Designing a nanobody against a NUDIX protein

The target is a NUDIX domain-containing protein from Nonomuraea, possibly just one domain of it. The site combines a patch of strands with a neighbouring helix and loops.

Target sequence: MPGSAGALVFVGGQALLLWRDPSGWEIPLGEIGPGEDAQVAAARHVEEQTGWRPGPLQPLIRVRSAGDDHAIFVANRASPGAEERRTMWVPVLRVQELIDEQAITSATTTAALLYQLADLLQVRAVH

Starting nanobody: EVQLVESGGGLVQPGGSLRLSCAASGGTIFRGTVGWFRQAPGKEREFVAAILVRLGPAAYADSVKGRFTISADNSKNTAYLQMNSLKPEDTAVYYCAKLYANTDPDWGQGTLVTVSS

Here is the predicted structure of the unmutated complex.
Amino acid sequence: MPGSAGALVFVGGQALLLWRDPSGWEIPLGEIGPGEDAQVAAARHVEEQTGWRPGPLQPLIRVRSAGDDHAIFVANRASPGAEERRTMWVPVLRVQELIDEQAITSATTTAALLYQLADLLQVRAVH
Amino acid sequence: EVQLVESGGGLVQPGGSLRLSCAASGGTIFRGTVGWFRQAPGKEREFVAAILVRLGPAAYADSVKGRFTISADNSKNTAYLQMNSLKPEDTAVYYCAKLYANTDPDWGQGTLVTVSS
């Protein structure tokens, strides 16, 4: 059972990241509450941490390491709330620059972004 | 290691504007995340804004959004913080920093901004 859930909000080739002081750009992620479904928790964390309301979520990747088990979803639509928080939209095609510069803090954020990049590149290569 | 020097601070009346500069020197390419932070007397240092200096996207603290604009000029290895509609609560020492995942930032020395009648 995952202990945490989060989501990559991916719209128009761009991922929604938030700044976590001091450590870097991350996807929204947080604990799954008692009796809470992982997908519901992920949507809740997107809204609470970024101010964006995500559209329907689909499973993206499960990231496991010692002591951590993160269920990550993707949303391909989102609408802004009344006030955006410390967020930005970053082109996924340029995520390697963020990684090379050590601007991304977490293995979970890195894995989610690279997984989405791999999916995007498969689509572009097939066309 | 990047050396950062802030400038542009000073005394300004409420409603006024200031532009802070953060010049980076050394042999390191100006890239990645540069941020502005501030510390008022008796308070913890708080996030103000950050920019991905080569990609362009920026993020802001709620308290400054719409009033402050962070920018970068990569040809000059300089980041800027344009502060408009200044309020007394913006009074603080402003620091720029080069931010890295999971390591300590490279901090500048700070520049004082005082907003007072």

Numbering is sequential along each chain, with no antibody scheme applied. All structures and binding effects here come from evaluating modelled interfaces, not from experiment.

The target's strands expose the greasy side chains of Trp19, Trp25 and Met88, and the helix adds Leu98 and the acidic Glu101. The nanobody initially covers Trp19 with Thr33 of CDR1 and Leu99 of CDR3, lays Leu52 of CDR2 across Met88 and Leu98, and forms a salt bridge from Arg31 to Glu101. Substituted positions below always belong to the nanobody.

The first mutant has isoleucine in place of Pro57, glycine in place of Ala58 and alanine in place of Leu99. It is a poorer predicted binder than the start. Pro57 rests on the target's Met88, while Ala58 only grazes that strand. The mutant has no reliable binding pose, perhaps partly because alanine offers the target's Trp19 less surface than leucine.

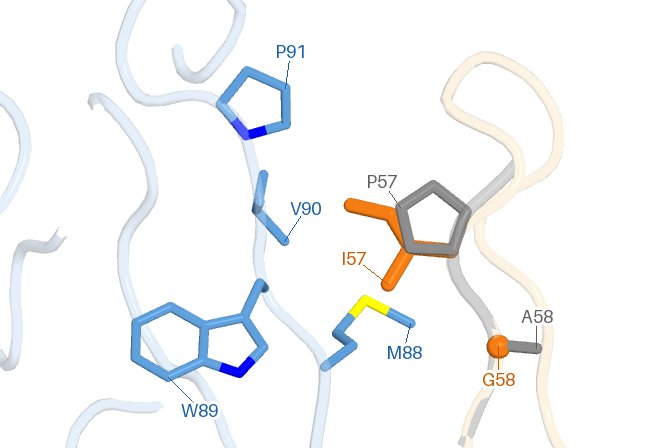
Ile57 and Gly58 overlaid on the earlier pose near target Met88 and Trp89, with old side chains gray, new ones orange and target residues blue. Throughout, dashed lines are the polar contacts of just the one model drawn; the text counts only contacts that most of the models share.

Threonine in place of Leu55, leucine in place of Pro57 and aspartate in place of Asn102 also underperform the start in silico. Leu55 lies against the target's Arg94 and Glu97, and Asn102 brushes its Ser23 and Thr105. No convincing pose emerges. Both mutants put a large aliphatic residue at 57, which may fit poorly.

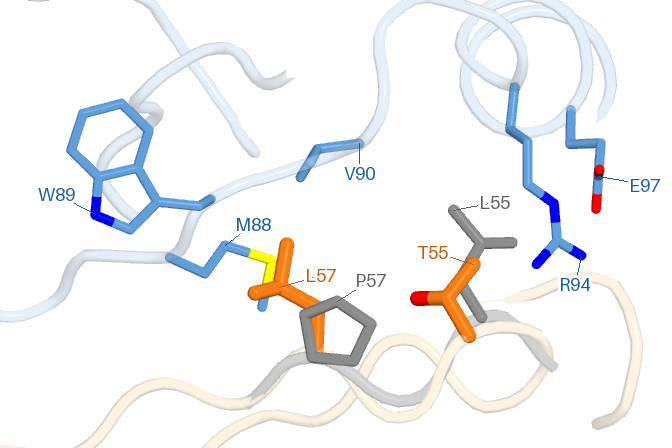
Leu57 and Thr55 overlaid on the earlier pose near target Met88, Arg94 and Glu97.

Next come tyrosine in place of Leu99, glycine in place of Ala101 and arginine in place of Thr103. This mutant is a far better predicted binder and becomes the best design so far. Tyrosine keeps leucine's contact with the target's Trp19, extends to Asp21 and Pro22, and hydrogen bonds to Asp21. A ring with a polar tip plausibly suits a tryptophan bordered by an acid. Gly101 gives up a backbone hydrogen bond to the target's Gln102, and position 103 makes no lasting contact, so tyrosine is the likeliest contributor.

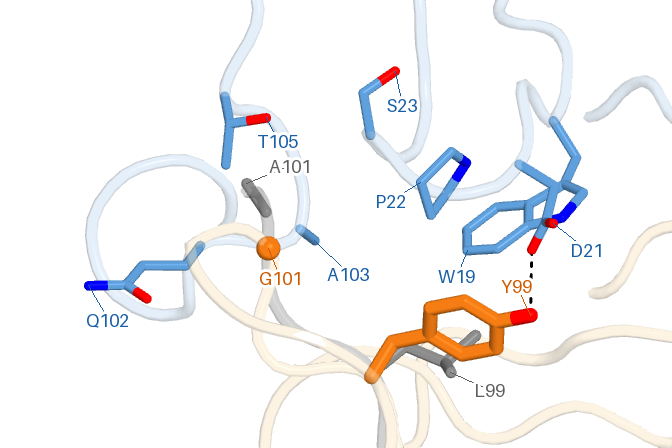
Tyr99 and Gly101 beside target Trp19, Asp21, Pro22 and Gln102.

Methionine in place of Ala50, lysine in place of Arg54 and isoleucine in place of Tyr99 are predicted to impair binding severely. Ala50 touches the target's Trp25, and Arg54 pairs with its Glu101. Lysine keeps the charge, but isoleucine has neither tyrosine's ring nor its hydroxyl, which may explain why the pose becomes uncertain.

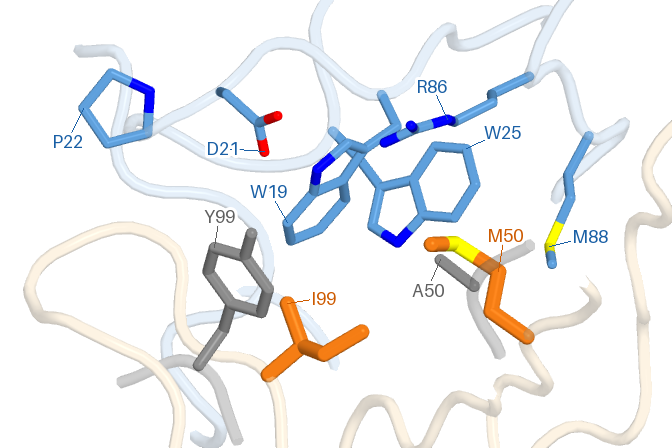
Ile99 and Met50 near target Trp19, Asp21 and Trp25.

With valine in place of Leu52, glutamate in place of Gly101 and leucine in place of Asn102, the nanobody underperforms badly in silico. Leu52 spans the target's Trp25, Met88 and Leu98, a reach valine may lack. Leucine also cannot repeat the hydrogen bond Asn102 now makes to the target's Gln102. No dependable pose remains.

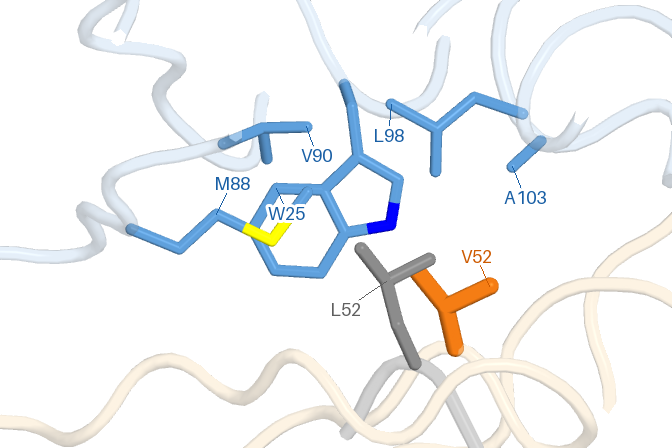
Val52 among target Trp25, Met88 and Leu98.

Serines in place of Phe30, Arg54 and Pro57 are predicted to boost binding, and all are carried forward. Ser54 trades a salt bridge to the target's Glu101 for a hydrogen bond, so positive charge seems dispensable there. Ser57 still sits on the target's Met88, and position 30 has no regular contact. Leu55 shifts from the target's Glu97 toward Val90, arguably a better partner for a nonpolar side chain.

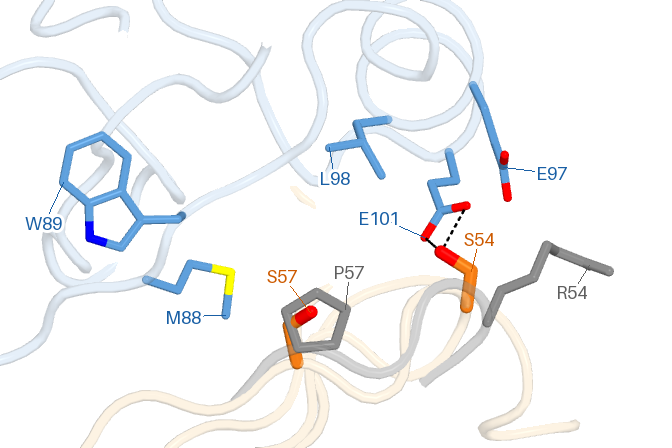
Ser54 and Ser57 near target Glu101 and Met88.

Asparagine in place of Thr33, isoleucine in place of Leu55 and leucine in place of Ser57 are expected to hurt considerably, leaving no trustworthy pose. Thr33 touches the target's Trp19 and Trp25 and hydrogen bonds to the latter, a dual role that may need threonine's methyl and hydroxyl. Bulk at 57 is again a suspect.

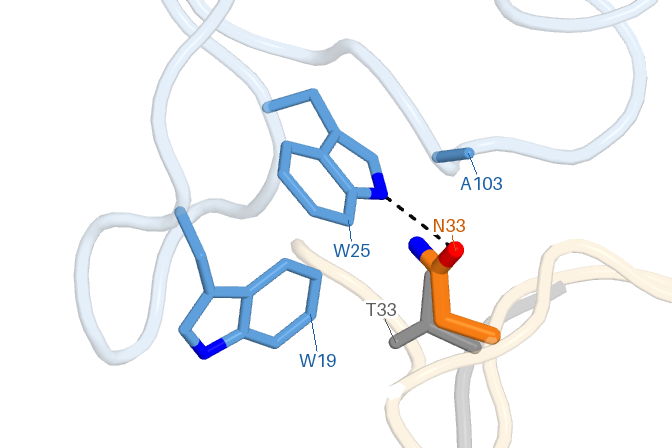
Asn33 beside target Trp19 and Trp25.

A mutant with threonine in place of Ser57, valine in place of Ala59 and phenylalanine in place of Tyr99 is a poorer predicted binder. Each new side chain keeps its predecessor's packing, but phenylalanine lacks the hydroxyl that bonds to the target's Asp21. The nanobody also loses Ala50's contact with Trp25, Asp62's with Glu83 and Tyr60's backbone bond to Arg86, so the hydroxyl may be only part of the story.

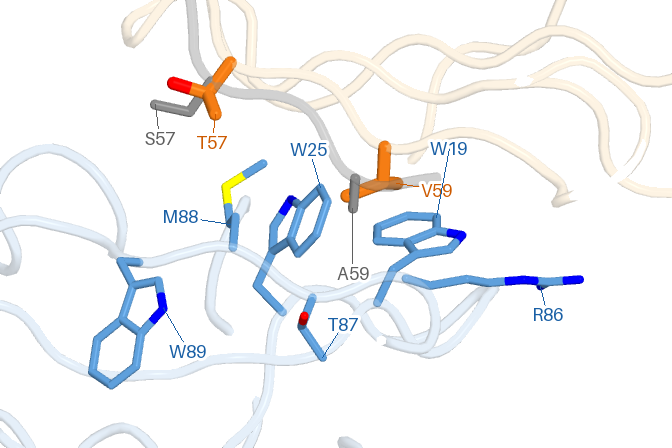
Val59 and Thr57 near target Trp25, Arg86 and Met88.

Histidine in place of Ser54, tyrosine in place of Leu55 and isoleucine in place of Asn102 are predicted to diminish binding sharply. The model cannot settle on a pose. The substitutions remove the side chains that bond to the target's Glu101 and Gln102, and tyrosine may crowd leucine's spot against Val90, Arg94 and Leu98.

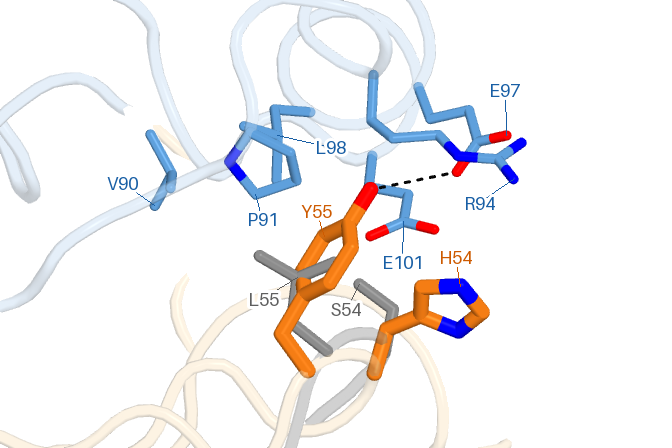
Tyr55 and His54 near target Arg94, Leu98 and Glu101.

Glutamine in place of Leu55 with isoleucine in place of Tyr99 gives a much poorer predicted binder, again without a clear pose. Glutamine brings a polar amide to a largely greasy patch, and isoleucine cannot supply the side-chain bond to the target's Asp21.

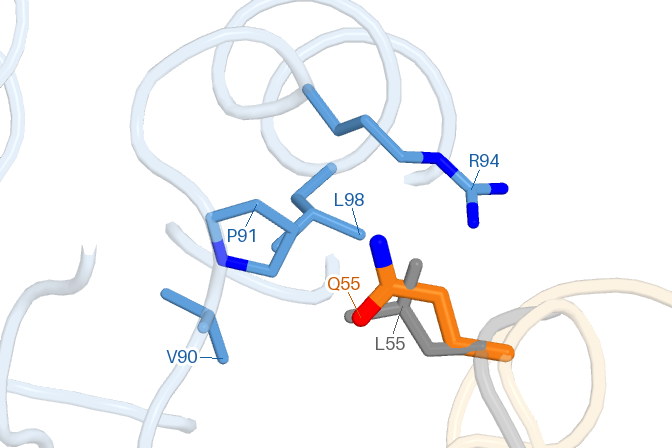
Gln55 overlaid on the earlier pose near target Val90, Arg94 and Leu98.

Prolines in place of Val53 and Asp104 outperform the best design so far in silico, and this mutant takes over. Neither position holds a contact before or after. Nearby, Ser54 gains a backbone hydrogen bond to the target's Arg94, Gly101 gains one to Gln102, and Asn102 settles against Ser23, though Tyr60 loses its bond to Arg86. Proline restricts the backbone, so the effect may come through loop shape.

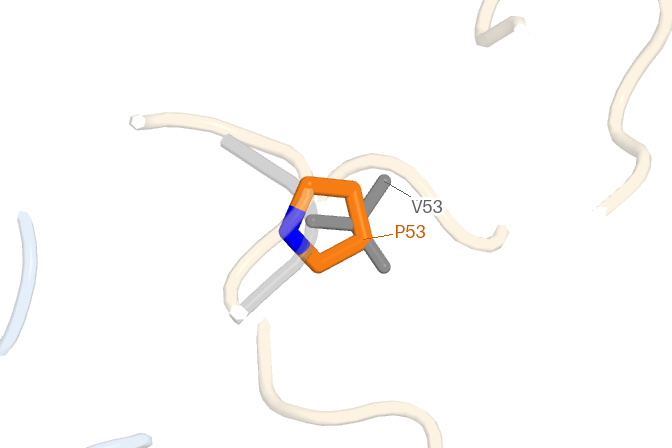
Pro53, with no target residue close enough to be drawn.

Alanine in place of Gly32 and arginine in place of Leu52 are expected to hurt a great deal. Gly32's backbone bonds to the target's Glu101, possibly leaving little room for a side chain, while arginine brings charge into leucine's hydrophobic seat. The mutant cannot be placed with confidence.

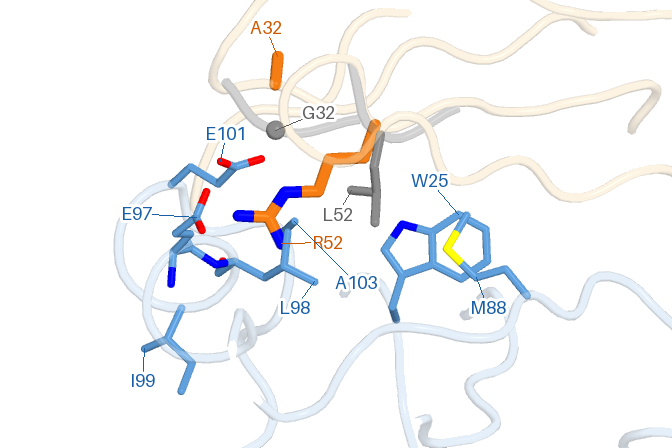
Arg52 and Ala32 overlaid on the earlier pose near target Trp25, Leu98 and Glu101.

Threonine in place of Leu52, serine in place of Ala58 and lysine in place of Ala59 likewise make a far poorer predicted binder with an unresolved pose. Threonine is shorter and more polar than leucine. Ala59 lies against the target's Trp25, Arg86 and Thr87, where lysine could suffer both crowding and repulsion.

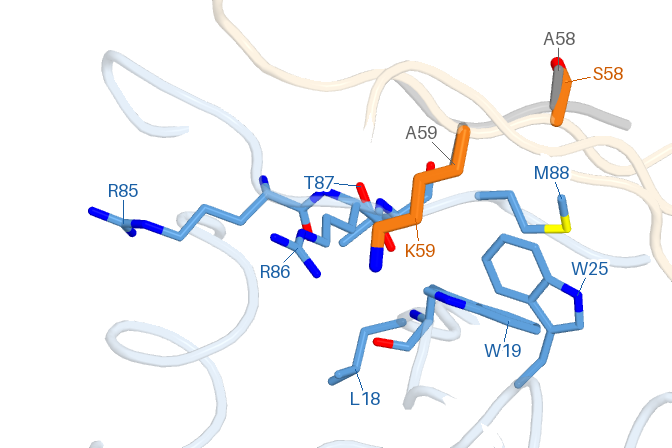
Lys59 and Ser58 overlaid on the earlier pose near target Trp25, Arg86 and Thr87.

Leucine in place of Ala50, valine in place of Leu55 and aspartate back in place of Pro104 are predicted to improve binding, giving a new best design so far. Leu50 reaches the target's Trp19 as well as Trp25, plausibly filling space alanine leaves open. Val55 keeps Arg94 and Leu98 and adds the target's Pro91. Ser57 now bonds to the target's Trp89 backbone and Asn102 to Gln102, while Ala59 moves from Trp25 and Arg86 onto Met88 and Phe47 leaves Trp19. Position 104 stays out of contact, and its proline appears unnecessary.

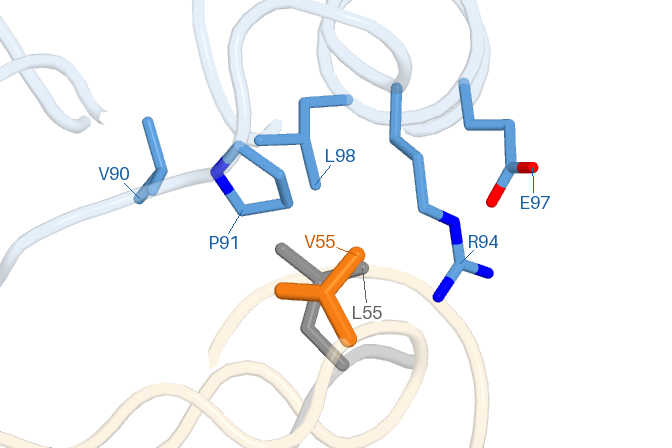
Val55 beside target Pro91, Arg94 and Leu98.

Asparagine in place of Gly32, isoleucine in place of Val55 and lysine in place of Tyr99 underperform in silico. Asn32 loses the backbone bond to the target's Glu101, and Ile55 swaps Pro91 for Val90. Lys99 still touches the target's Trp19 and bonds to Pro22's backbone, but misses Asp21 despite its opposite charge. Asn102's bond to Gln102 also disappears.

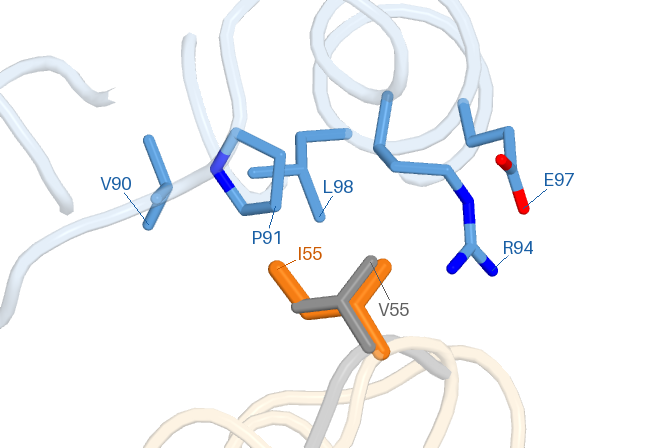
Ile55 near target Val90, Pro91, Arg94 and Leu98.

Tyrosine in place of Leu52 and isoleucine in place of Ser54 are predicted to impair binding heavily, and no credible pose appears. The ring may be too large between the target's Trp25, Met88 and Leu98, and isoleucine has no hydroxyl to offer Glu101.

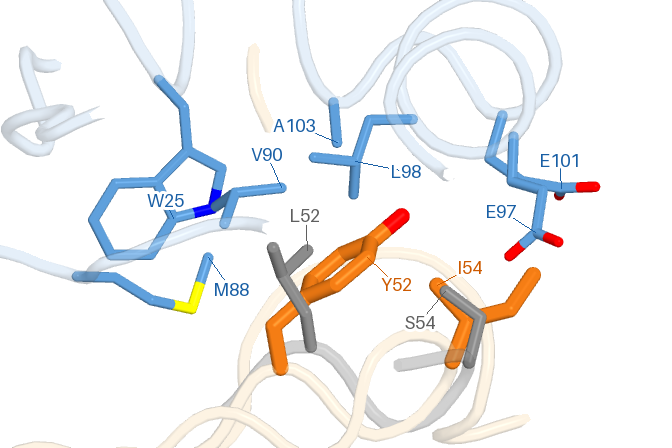
Tyr52 and Ile54 near target Trp25, Met88, Leu98 and Glu101.

Asparagine in place of Gly32 with valine in place of Tyr99 is a much poorer predicted binder and lacks a well-defined pose. Since Asn32 retains a pose alongside lysine at 99, suspicion falls on valine, which is probably too short to stretch from the target's Trp19 to Pro22.

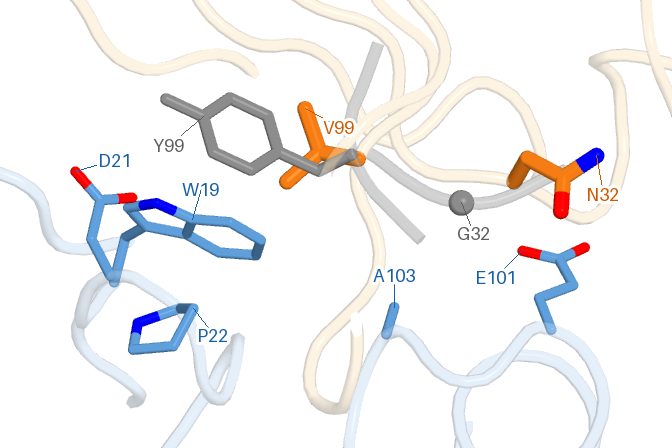
Val99 and Asn32 near target Trp19, Asp21, Pro22 and Glu101.

The overall best design is the mutant that introduces Leu50 and Val55, which also inherits Ser30, Pro53, Ser54, Ser57, Tyr99, Gly101 and Arg103. It is a far better predicted binder than the start, with a confidently modelled interface.

Final nanobody: EVQLVESGGGLVQPGGSLRLSCAASGGTISRGTVGWFRQAPGKEREFVALILPSVGSAAYADSVKGRFTISADNSKNTAYLQMNSLKPEDTAVYYCAKYYGNRDPDWGQGTLVTVSS

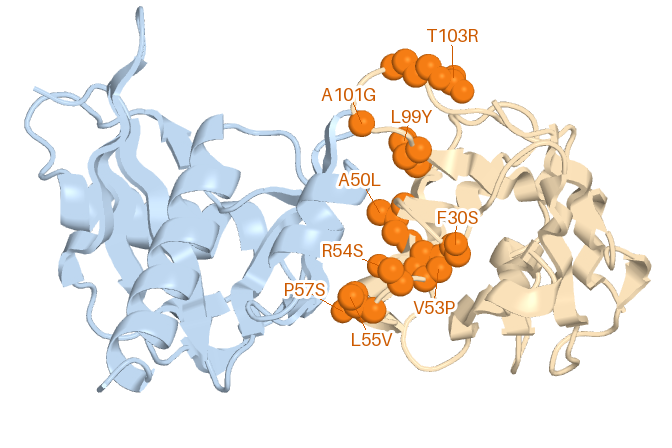
The final complex, with the target pale blue, the nanobody pale orange and side chains that differ from the start as orange spheres.

The predictions favor hydrophobic cover for the target's Trp19, Trp25, Met88 and Leu98, supplied by leucines at nanobody positions 50 and 52 and a compact valine at 55. They favor tyrosine at 99, whose ring meets Trp19 and whose hydroxyl reaches Asp21. Around this core they prefer modestly sized hydrogen-bonding residues: Thr33 for the target's Trp25, Gly32's backbone and Ser54 for Glu101, Ser57 for the Trp89 backbone and Asn102 for Gln102.

Because substitutions come in groups, the warnings are inferences. The predictions argue against replacing Leu52 or Asn102, using aliphatic residues at 99, adding bulk at 32, 57 or 59, and putting polar or aromatic side chains at 55.